# An antibody interface with a PemK/MazF family toxin

The target is a PemK/MazF family toxin from a type II toxin-antitoxin system of Runella. Its site combines strands bearing aromatic and basic side chains with neighbouring loops rich in threonine.

Target sequence: MKVNQRDVVFVHFHLPNGQFKPHPAVVISTNDLYEAEGIYYAVMLSTKQHNPDFMVTLVPNDFNYPTDTTSYAKCQLIIQLNDYDIIKRFGSIKAESLKLIIDKINEVVFGQG

Starting antibody Fv: VH: EVQLVESGGGLVKPGGSLKLSCAASGFTFSDYAMSWVRQTPEKRLEWVATIDQDGSYKYYPDSVKGRFTISRDNAKNSLYLQMSSLRSEDTAMYYCARRPDEFGLLNLLDYWGQGTSVTVSS VL: EIVLTQSPALMAASPGEKVTITCSVSLSVSEIWLFWYQQKSETSPKPWIYGASDLVSGVPVRFSGSGSGTSYSLTISSMEAEDAATYYCQQQYSRPRTFGGGTKLEIK

Backbone model:
């Protein structure tokens, strides 16, 4: 399944116990990367806020589709995906919300390198 | 194991008030959005209210908006539904239900309590 | 609000029969927001199918779901006595979230 930057997707995810479990994620990579290389980068979403310094809060209004649940983008958990890893597309997050995620990744993953 | 136990139902006259409670156990309550769903005597299911993990977002259909208030106390692992201006059409079994943590975007109600009965009658 | 109309409201099936229950939605929805619940007598509903076609863990493989847009169905490939229950479809595409009227399925 082909998707775009800011899309909220359900993906195949490897659990620590070796099982596969569907899990929500937000595509953060550019559409140009996909057209060039056939890959996406995404951050995992959770309803649990374990490490708030590494997370961006996404409230229901940050989504372009109906949800009642606050979610947390795990900026410390960046995954590479291809078309076959993507199970379903729910919709997208707003551009302002993507900016917050990218800024958080720069802050907590890359730093002042 | 996940358990949800509703209480506070009963018989009430039209215009009256009731407060329903739901005691949660077997999971980290504050990680989950919660909903109230009711089932009428005709067995129709109706969504009543939803509250997010910390209580910042509360959501109601027009049929109960302004009359019902959902709330939670995460320190007590408890969900509440304050009902006022009750009408005969509010007669139902009221269920407390949980939204899944890992599939929260799906809005599936994965665990339901056994319900508490509310009868609004003269 | 989005109205879900289930058909039939009541049916019976013999063991081994194929059962199909339909859910008609008053306007097109994305199938990822279409859910099915099973409710047995004297119990609360249980999640059964999510995303129109995906089985909740523990649901027997004789169950399947399908559909898109305004038309969805739940199918039991071979009826068993334990499948006697009421089945509800639900949409969460638009607020308010709404349920179908239910299909009561009995064993002959």
């Amino acid at each position: 399944m082909k998707v775009n930057q800011r899309d909220v997707v359900f993906v195949h995810f490897h659990l620590p116990n070796g099982q596969f479990k569907p899990h929500p994620a937000v595509v953060i990579s550019t559409n140009d990367l996909y057209e060039a290389e056939g890959i996406y980068y995404a951050v995992m979403l959770s309803t649990k806020q374990h490490n708030p310094d590494f997370m961006v809060t996404l409230v229901p209004n940050d989504f372009n589709y109906p949800t009642d649940t606050t979610s947390y983008a795990k900026c410390q958990l960046i995954i590479q995906l291809n078309d076959y890893d993507i199970i379903k597309r729910f919709g997208s997050i707003k551009a302002e919300s993507l900016k917050l995620i990218i800024d958080k990744i720069n802050e907590v993953v890359f730093g002042q390198g | 194991e996940v358990q949800l136990v509703e209480s506070g139902g009963g018989l009430v006259k039209p215009g009256g008030s009731l407060k329903l409670s739901c005691a949660a156990s077997g999971f980290t309550f504050s990680d989950y959005a919660m909903s109230w769903v009711r089932q009428t005597p005709e067995k129709r299911l109706e969504w009543v209210a939803t509250i997010d993990q910390d209580g910042s977002y509360k959501y109601y259909p027009d049929s109960v908006k302004g009359r019902f208030t959902i709330s939670r106390d995460n320190a007590k692992n408890s969900l509440y539904l304050q009902m006022s201006s009750l009408r005969s059409e509010d007669t139902a079994m009221y269920y407390c239900a949980r939204r899944p943590d890992e599939f929260g975007l799906l809005n599936l109600l994965d665990y339901w309590g056994q319900g508490t009965s509310v009868t609004v009658s003269s | 609000e989005i109205v879900l109309t289930q058909s039939p409201a009541l049916m019976a099936a013999s063991p081994g029969e194929k059962v199909t229950i339909t859910c008609s939605v008053s306007l097109s929805v994305s199938e990822i927001w279409l859910f099915w619940y099973q409710q047995k007598s004297e119990t609360s509903p249980k999640p059964w199918i999510y995303g129109a076609s995906d089985l909740v863990s523990g649901v027997p493989v004789r169950f399947s779901g399908s559909g898109s847009g305004t038309s969805y169905s739940l199918t039991i490939s071979s009826m068993e006595a334990e499948d006697a229950a009421t089945y509800y479809c639900q949409q969460q595409y638009s607020r308010p979230r709404t349920f179908g009227g239910g299909t009561k399925l009995e064993i002959k």

Every structure here is predicted, and every effect on binding is a computational judgement of the modelled interface, not a measurement. Numbering is sequential along each chain. Binder residues are marked heavy or light; all others belong to the target.

## The heavy-chain loops and the target's lysines

Trial 1 makes heavy D101N + light S94N. The aspartate forms a salt bridge with target K48, while the serine grazes P66. Predicted affinity declines from that of the starting design, which is kept. The variant cannot be placed reliably on the target. Losing the charge opposite K48 is a plausible cause, but neither substitution is tested alone.

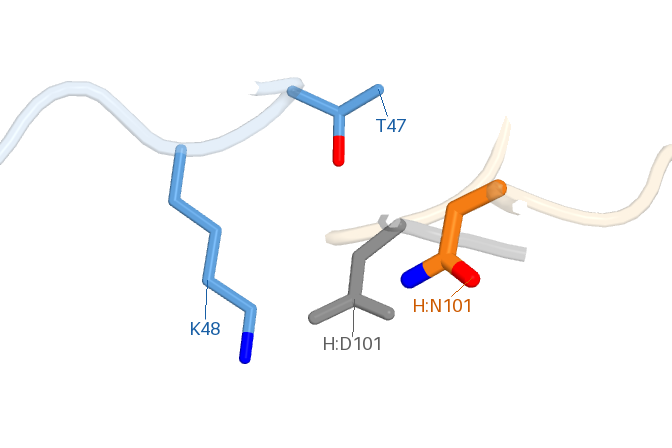
Heavy D101N, with the old side chain gray, the new one orange, and target T47 and K48 blue. In every panel, a dashed line is a polar contact in that particular model; only those that persist from model to model count as bonds in the text.

Trial 2 makes light I32V + Y50E. The isoleucine rests against target K88 and F90; the tyrosine, a framework residue, has no consistent contact. The pair produces tighter predicted binding and is carried forward. The smaller valine keeps the same partners, and the glutamate just reaches K88. An acid near that lysine may help, although a better fit of the valine could also contribute.

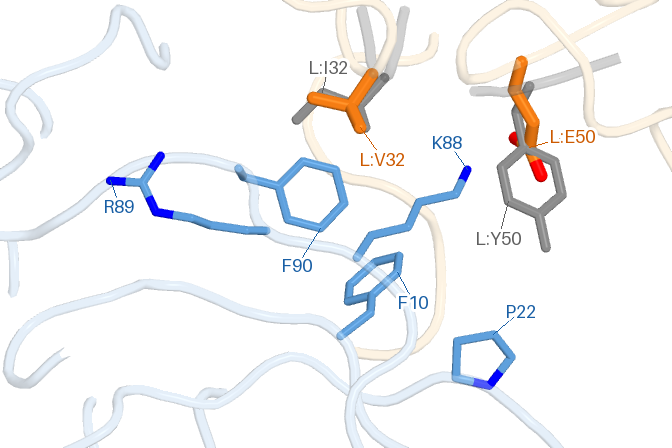
Light I32V + Y50E with target F10, K88, R89 and F90.

Trial 3 makes heavy D31N + Y57M. The aspartate lies against target K48, and the tyrosine against P60 and D68. Modelled binding is far worse, and the pair is dropped. No dependable pose emerges, so the loss could reflect removing an acid near K48, exchanging a rigid ring for a flexible chain, or both.

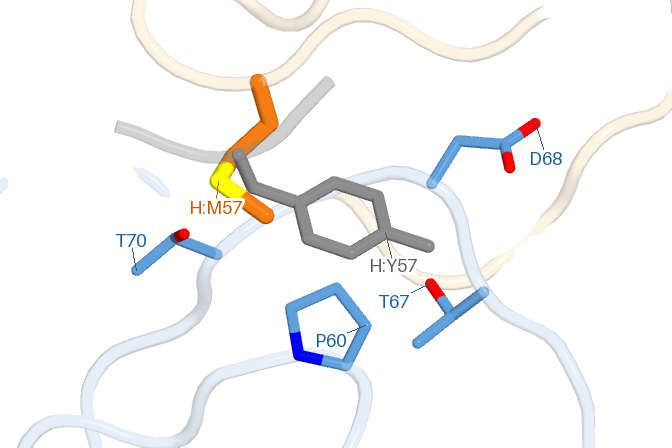
Heavy Y57M with target P60, T67, D68 and T70.

Trial 4 makes heavy E102A, in CDR-H3, where the glutamate sits against target S46 and hydrogen-bonds to it. The variant is predicted to bind less tightly, so glutamate stays. Alanine only brushes F10. Neighbouring loop residues gain contacts with V8, P24 and T67, while heavy D31 loses K48. These rearrangements apparently cannot replace an acidic, hydrogen-bonding side chain.

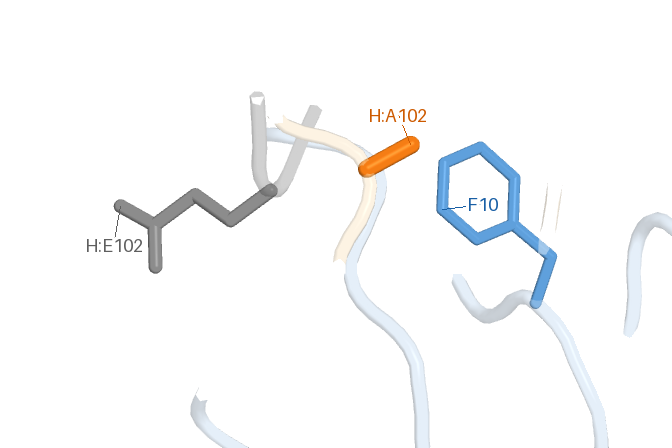
Heavy E102A with target F10, the old binder superimposed on the new pose.

Trial 5 makes heavy D31G + L105H. The aspartate contacts target K48, and the leucine meets the ring of F10. The predicted interface is less stable, and neither substitution is kept. The new pose is uncertain. Polar histidine may suit a hydrophobic surface poorly, and glycine removes a charge while loosening the backbone. Heavy D31 has now changed in two losing pairs, which is suggestive but does not isolate it.

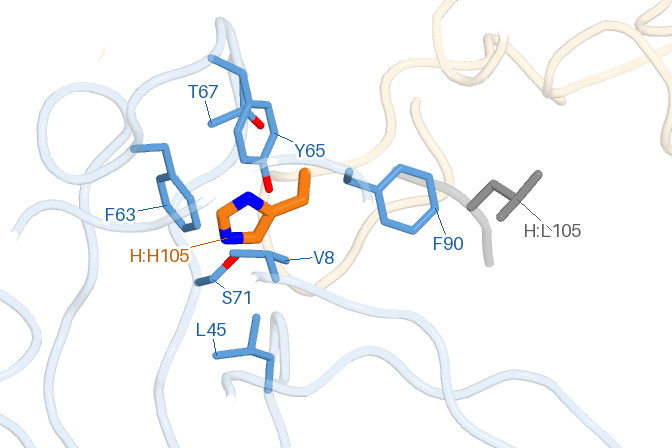
Heavy L105H laid onto the earlier design's pose, with target V8, L45, F63, Y65 and F90.

Trial 6 makes heavy Y57L + G104S. The tyrosine contacts target P60 and D68, and the glycine skims F10. Computed binding is on par with the best design so far, which stands. Leucine retains P60, and serine lightly touches F10 and P24. Heavy Y59 picks up D68, and light R97 gains a hydrogen bond to the P66 backbone. An aliphatic side chain seems sufficient to cover P60.

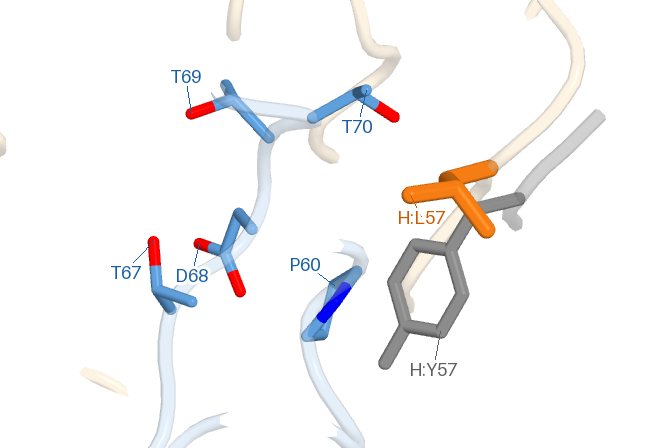
Heavy Y57L with target P60 and T67 through T70.

## The loop around target D68

Trial 7 makes heavy F103L + light R95S. The phenylalanine lies against target K21 and H23. The arginine contacts P66, hydrogen-bonds to the T67 backbone and forms a salt bridge with D68. Predicted affinity falls steeply, and the pair is discarded. No reliable pose is found. Serine has neither the reach nor the charge of arginine, a likely cost, though losing the aromatic ring may also matter.

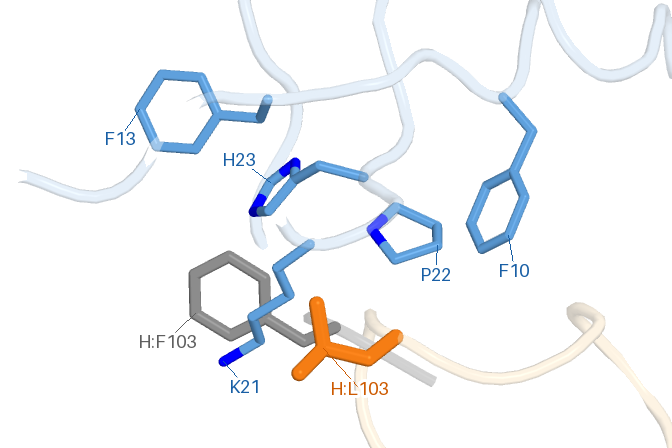
Heavy F103L with target F10, F13, K21, P22 and H23.

Trial 8 makes heavy A33L + light R97N. The alanine grazes target D68 and T69, while the arginine lies against D68 in a salt bridge. The result is much weaker predicted binding, and both original residues stay. Without a trustworthy pose, two explanations remain open: leucine may crowd the target loop, and neutral asparagine cannot balance the charge of D68.

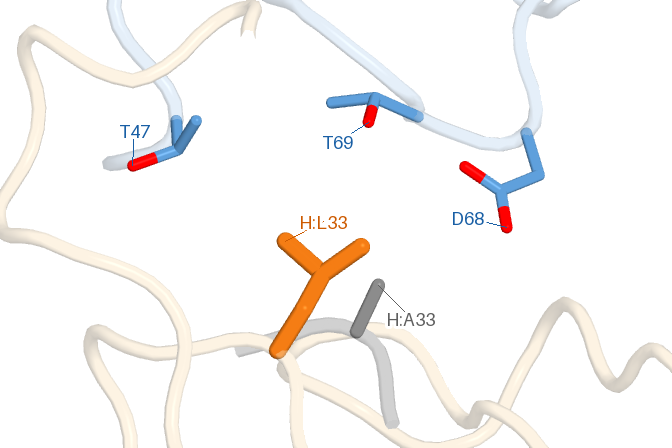
Heavy A33L with target T47, D68 and T69.

Trial 9 makes heavy F103R + N107D. The phenylalanine contacts target K21 and H23, and the asparagine skirts P66, T67 and D68. Modelled binding is essentially unaffected, so the pair is not adopted. Arginine settles against F10, and aspartate hydrogen-bonds to T67. The ring at heavy 103 seems replaceable, unless the new hydrogen bond hides a loss.

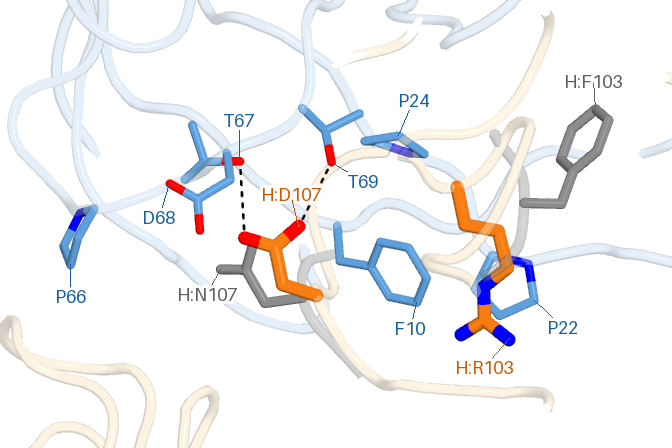
Heavy F103R + N107D with target F10, P22, P24 and P66 through T69.

Trial 10 makes heavy D52N, in CDR-H2, where the aspartate hydrogen-bonds to target T70. The variant is predicted to bind more tightly and becomes the best design so far. Asparagine keeps that bond, and heavy A33 now rests against D68. The amide preserves shape and polarity without the charge, which may relieve repulsion from the nearby acidic D68.

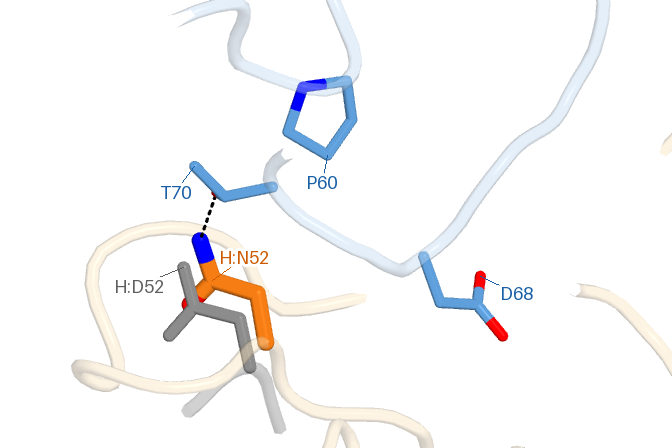
Heavy D52N with target P60, D68 and T70.

Trial 11 makes light Q92F, in CDR-L3, where the glutamine only just reaches target P66. The modelled interface is about as stable as before, and glutamine is retained. Phenylalanine lies against P66 and D68, but the contacts do not explain why this added packing brings no gain.

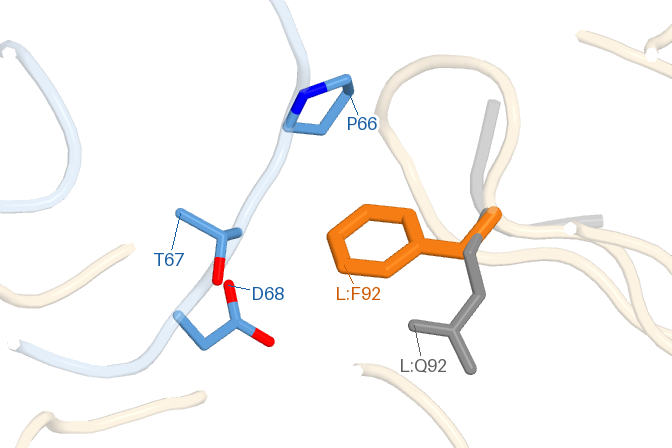
Light Q92F with target P66, T67 and D68.

## Heavy E102 beside target S46 and T47

Trial 12 makes heavy E102D. In the best design so far, the glutamate contacts target H23, P24 and S46 and hydrogen-bonds to the backbone and side chain of T47. Predicted binding is on par with that design, which remains unchanged. The shorter aspartate only brushes F10, H23, P24 and T47. Negative charge may therefore matter more here than the exact hydrogen bonds.

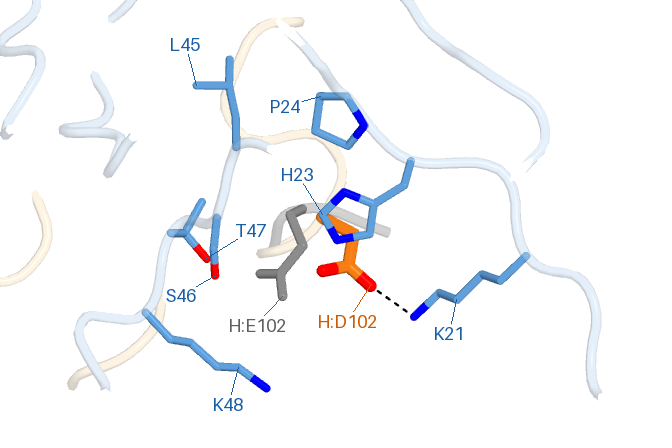
Heavy E102D with target K21, H23, P24, S46, T47 and K48.

Trial 13 makes heavy E102R, replacing the same glutamate beside target H23, P24, S46 and T47. Predicted affinity declines, and glutamate stays. Arginine finds no lasting partner, heavy Q53 loses its bond to the T47 backbone, and heavy F103 leaves H23. Together, the alanine, aspartate and arginine variants suggest a preference for an acid, plausibly because K21 and K48 are nearby.

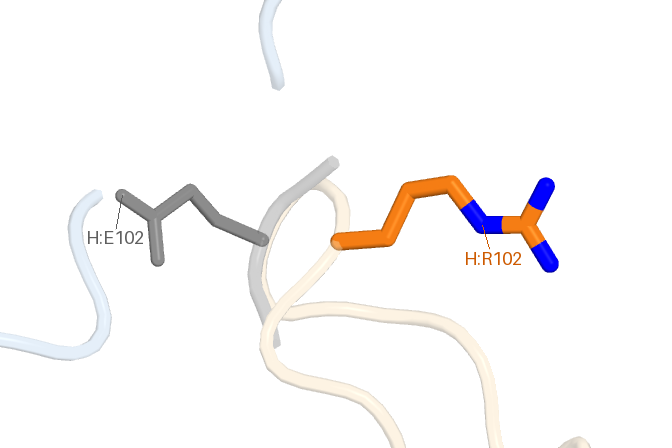
Heavy E102R, the old binder superimposed on the new pose, with no target residue in view.

## The light chain near target K88, Y65 and P66

Trial 14 makes light D54Q + Q92M. The aspartate forms a salt bridge with target K88, and the glutamine grazes P66. The pair gives weaker computed binding and is dropped. The new glutamine merely skims K88, as methionine does P66. Elsewhere, heavy A33 loses D68, heavy E102 rearranges its bonding to T47, and heavy L105 gains P24. The missing salt bridge is the likeliest cause, although methionine is not tested separately.

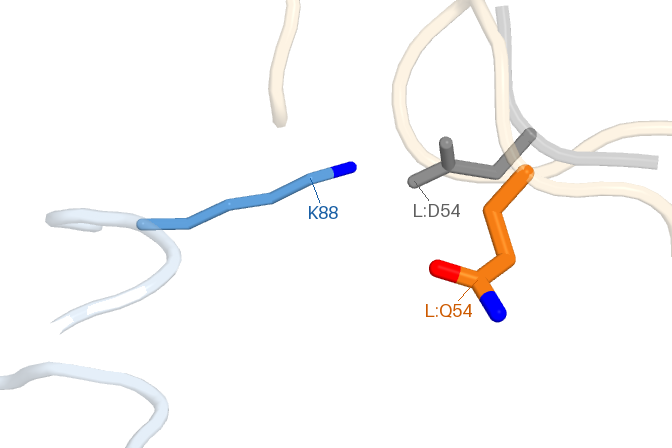
Light D54Q with target K88.

Trial 15 makes light W33F + Q92F. The tryptophan sits against target Y65 and F90, and the glutamine lightly touches P66. Predicted binding is better, and both substitutions are carried forward. Light F33 keeps Y65 and F90, while light F92 covers P66, T67 and D68. Since light Q92F alone is neutral on the same background, the gain seems to require light W33F, by itself or in cooperation. Perhaps the smaller ring lets the light-chain loops seat more closely.

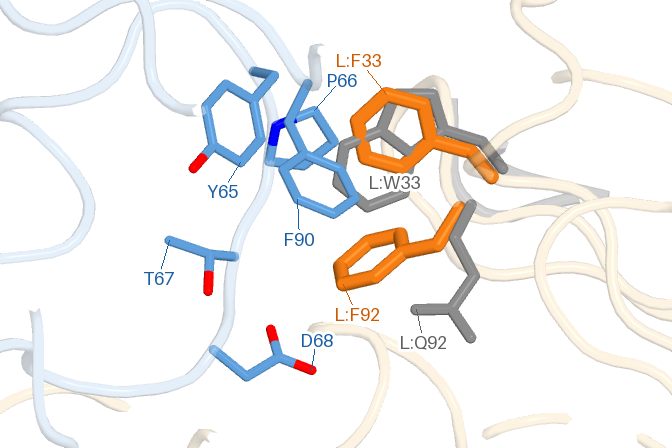
Light W33F + Q92F with target Y65, P66, T67, D68 and F90.

## CDR-H2 against target P60 and T70

Trial 16 makes heavy Y57I, where the tyrosine rests on target P60. The predicted interface is about as stable as before, so tyrosine stays. Isoleucine contacts V59 and P60, and heavy Y59 also reaches P60, but heavy T50 loses a hydrogen bond to D68. These changes may cancel. As with leucine, a branched hydrophobic side chain appears adequate.

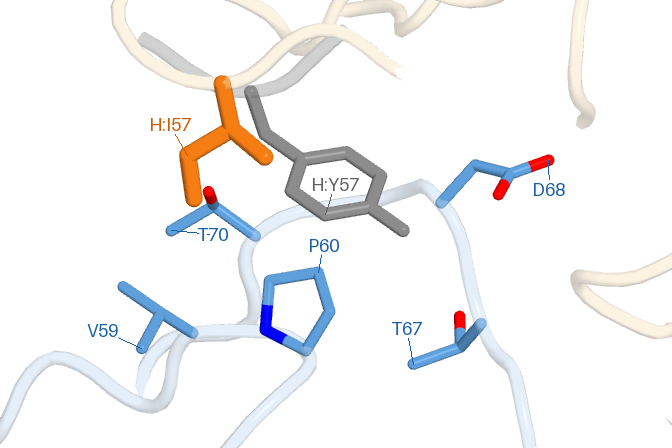
Heavy Y57I with target V59, P60, T67, D68 and T70.

Trial 17 makes heavy N52W + light F92V. The asparagine hydrogen-bonds to target T70, and the phenylalanine covers P66 through D68. Computed binding is far weaker than that of the best design so far, which is kept. The variant has no dependable placement. Since both glutamine and phenylalanine are tolerated at light 92, crowding by tryptophan is the stronger suspect, but valine may contribute.

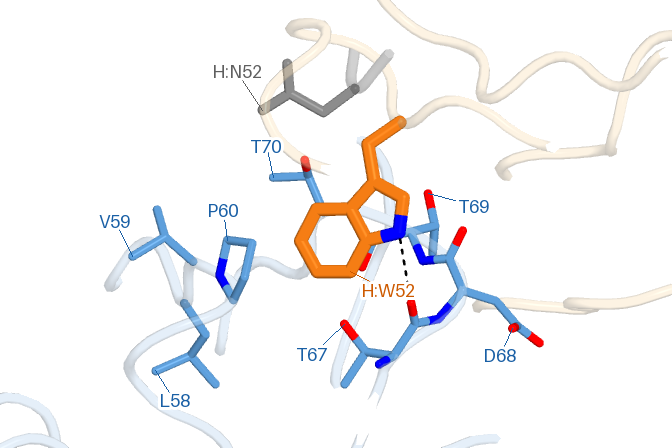
Heavy N52W with target L58 through P60 and T67 through T70.

## The interface as a whole

The best design overall comes from trial 15 and carries heavy D52N with light I32V + W33F + Y50E + Q92F. Its predicted binding is far better than that of the starting design, and its interface is modelled with moderate confidence.

Final sequence: VH: EVQLVESGGGLVKPGGSLKLSCAASGFTFSDYAMSWVRQTPEKRLEWVATINQDGSYKYYPDSVKGRFTISRDNAKNSLYLQMSSLRSEDTAMYYCARRPDEFGLLNLLDYWGQGTSVTVSS VL: EIVLTQSPALMAASPGEKVTITCSVSLSVSEVFLFWYQQKSETSPKPWIEGASDLVSGVPVRFSGSGSGTSYSLTISSMEAEDAATYYCQQFYSRPRTFGGGTKLEIK

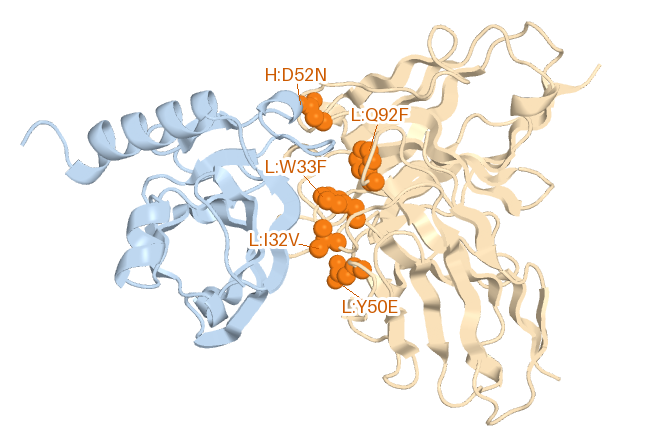
The final complex, with the target pale blue, the binder pale orange, and side chains that differ from the start as orange spheres.

The predictions favor matching charge locally. Target D68 pairs with arginines at light 95 and 97, and nearby heavy 52 does better with a neutral amide than an acid for bonding to T70. The target's lysines call for acids: heavy 31, 101 and 102 around K48, and light 54, perhaps with light 50, at K88. Among these positions, only heavy 52 and 102 are tested alone, so the other preferences are less certain.

The modelled interface also favors hydrophobic side chains of moderate size over target F10, Y65 and F90: leucines at heavy 105 and 106, valine at light 32 and phenylalanine at light 33. The last is accompanied by phenylalanine at light 92, over P66. Heavy 57 can cover P60 with either tyrosine or a branched aliphatic residue. The predictions argue against removing salt-bridge partners or the negative charge at heavy 102 and, more tentatively, against bulk at heavy 33 or 52 and a polar residue at heavy 105.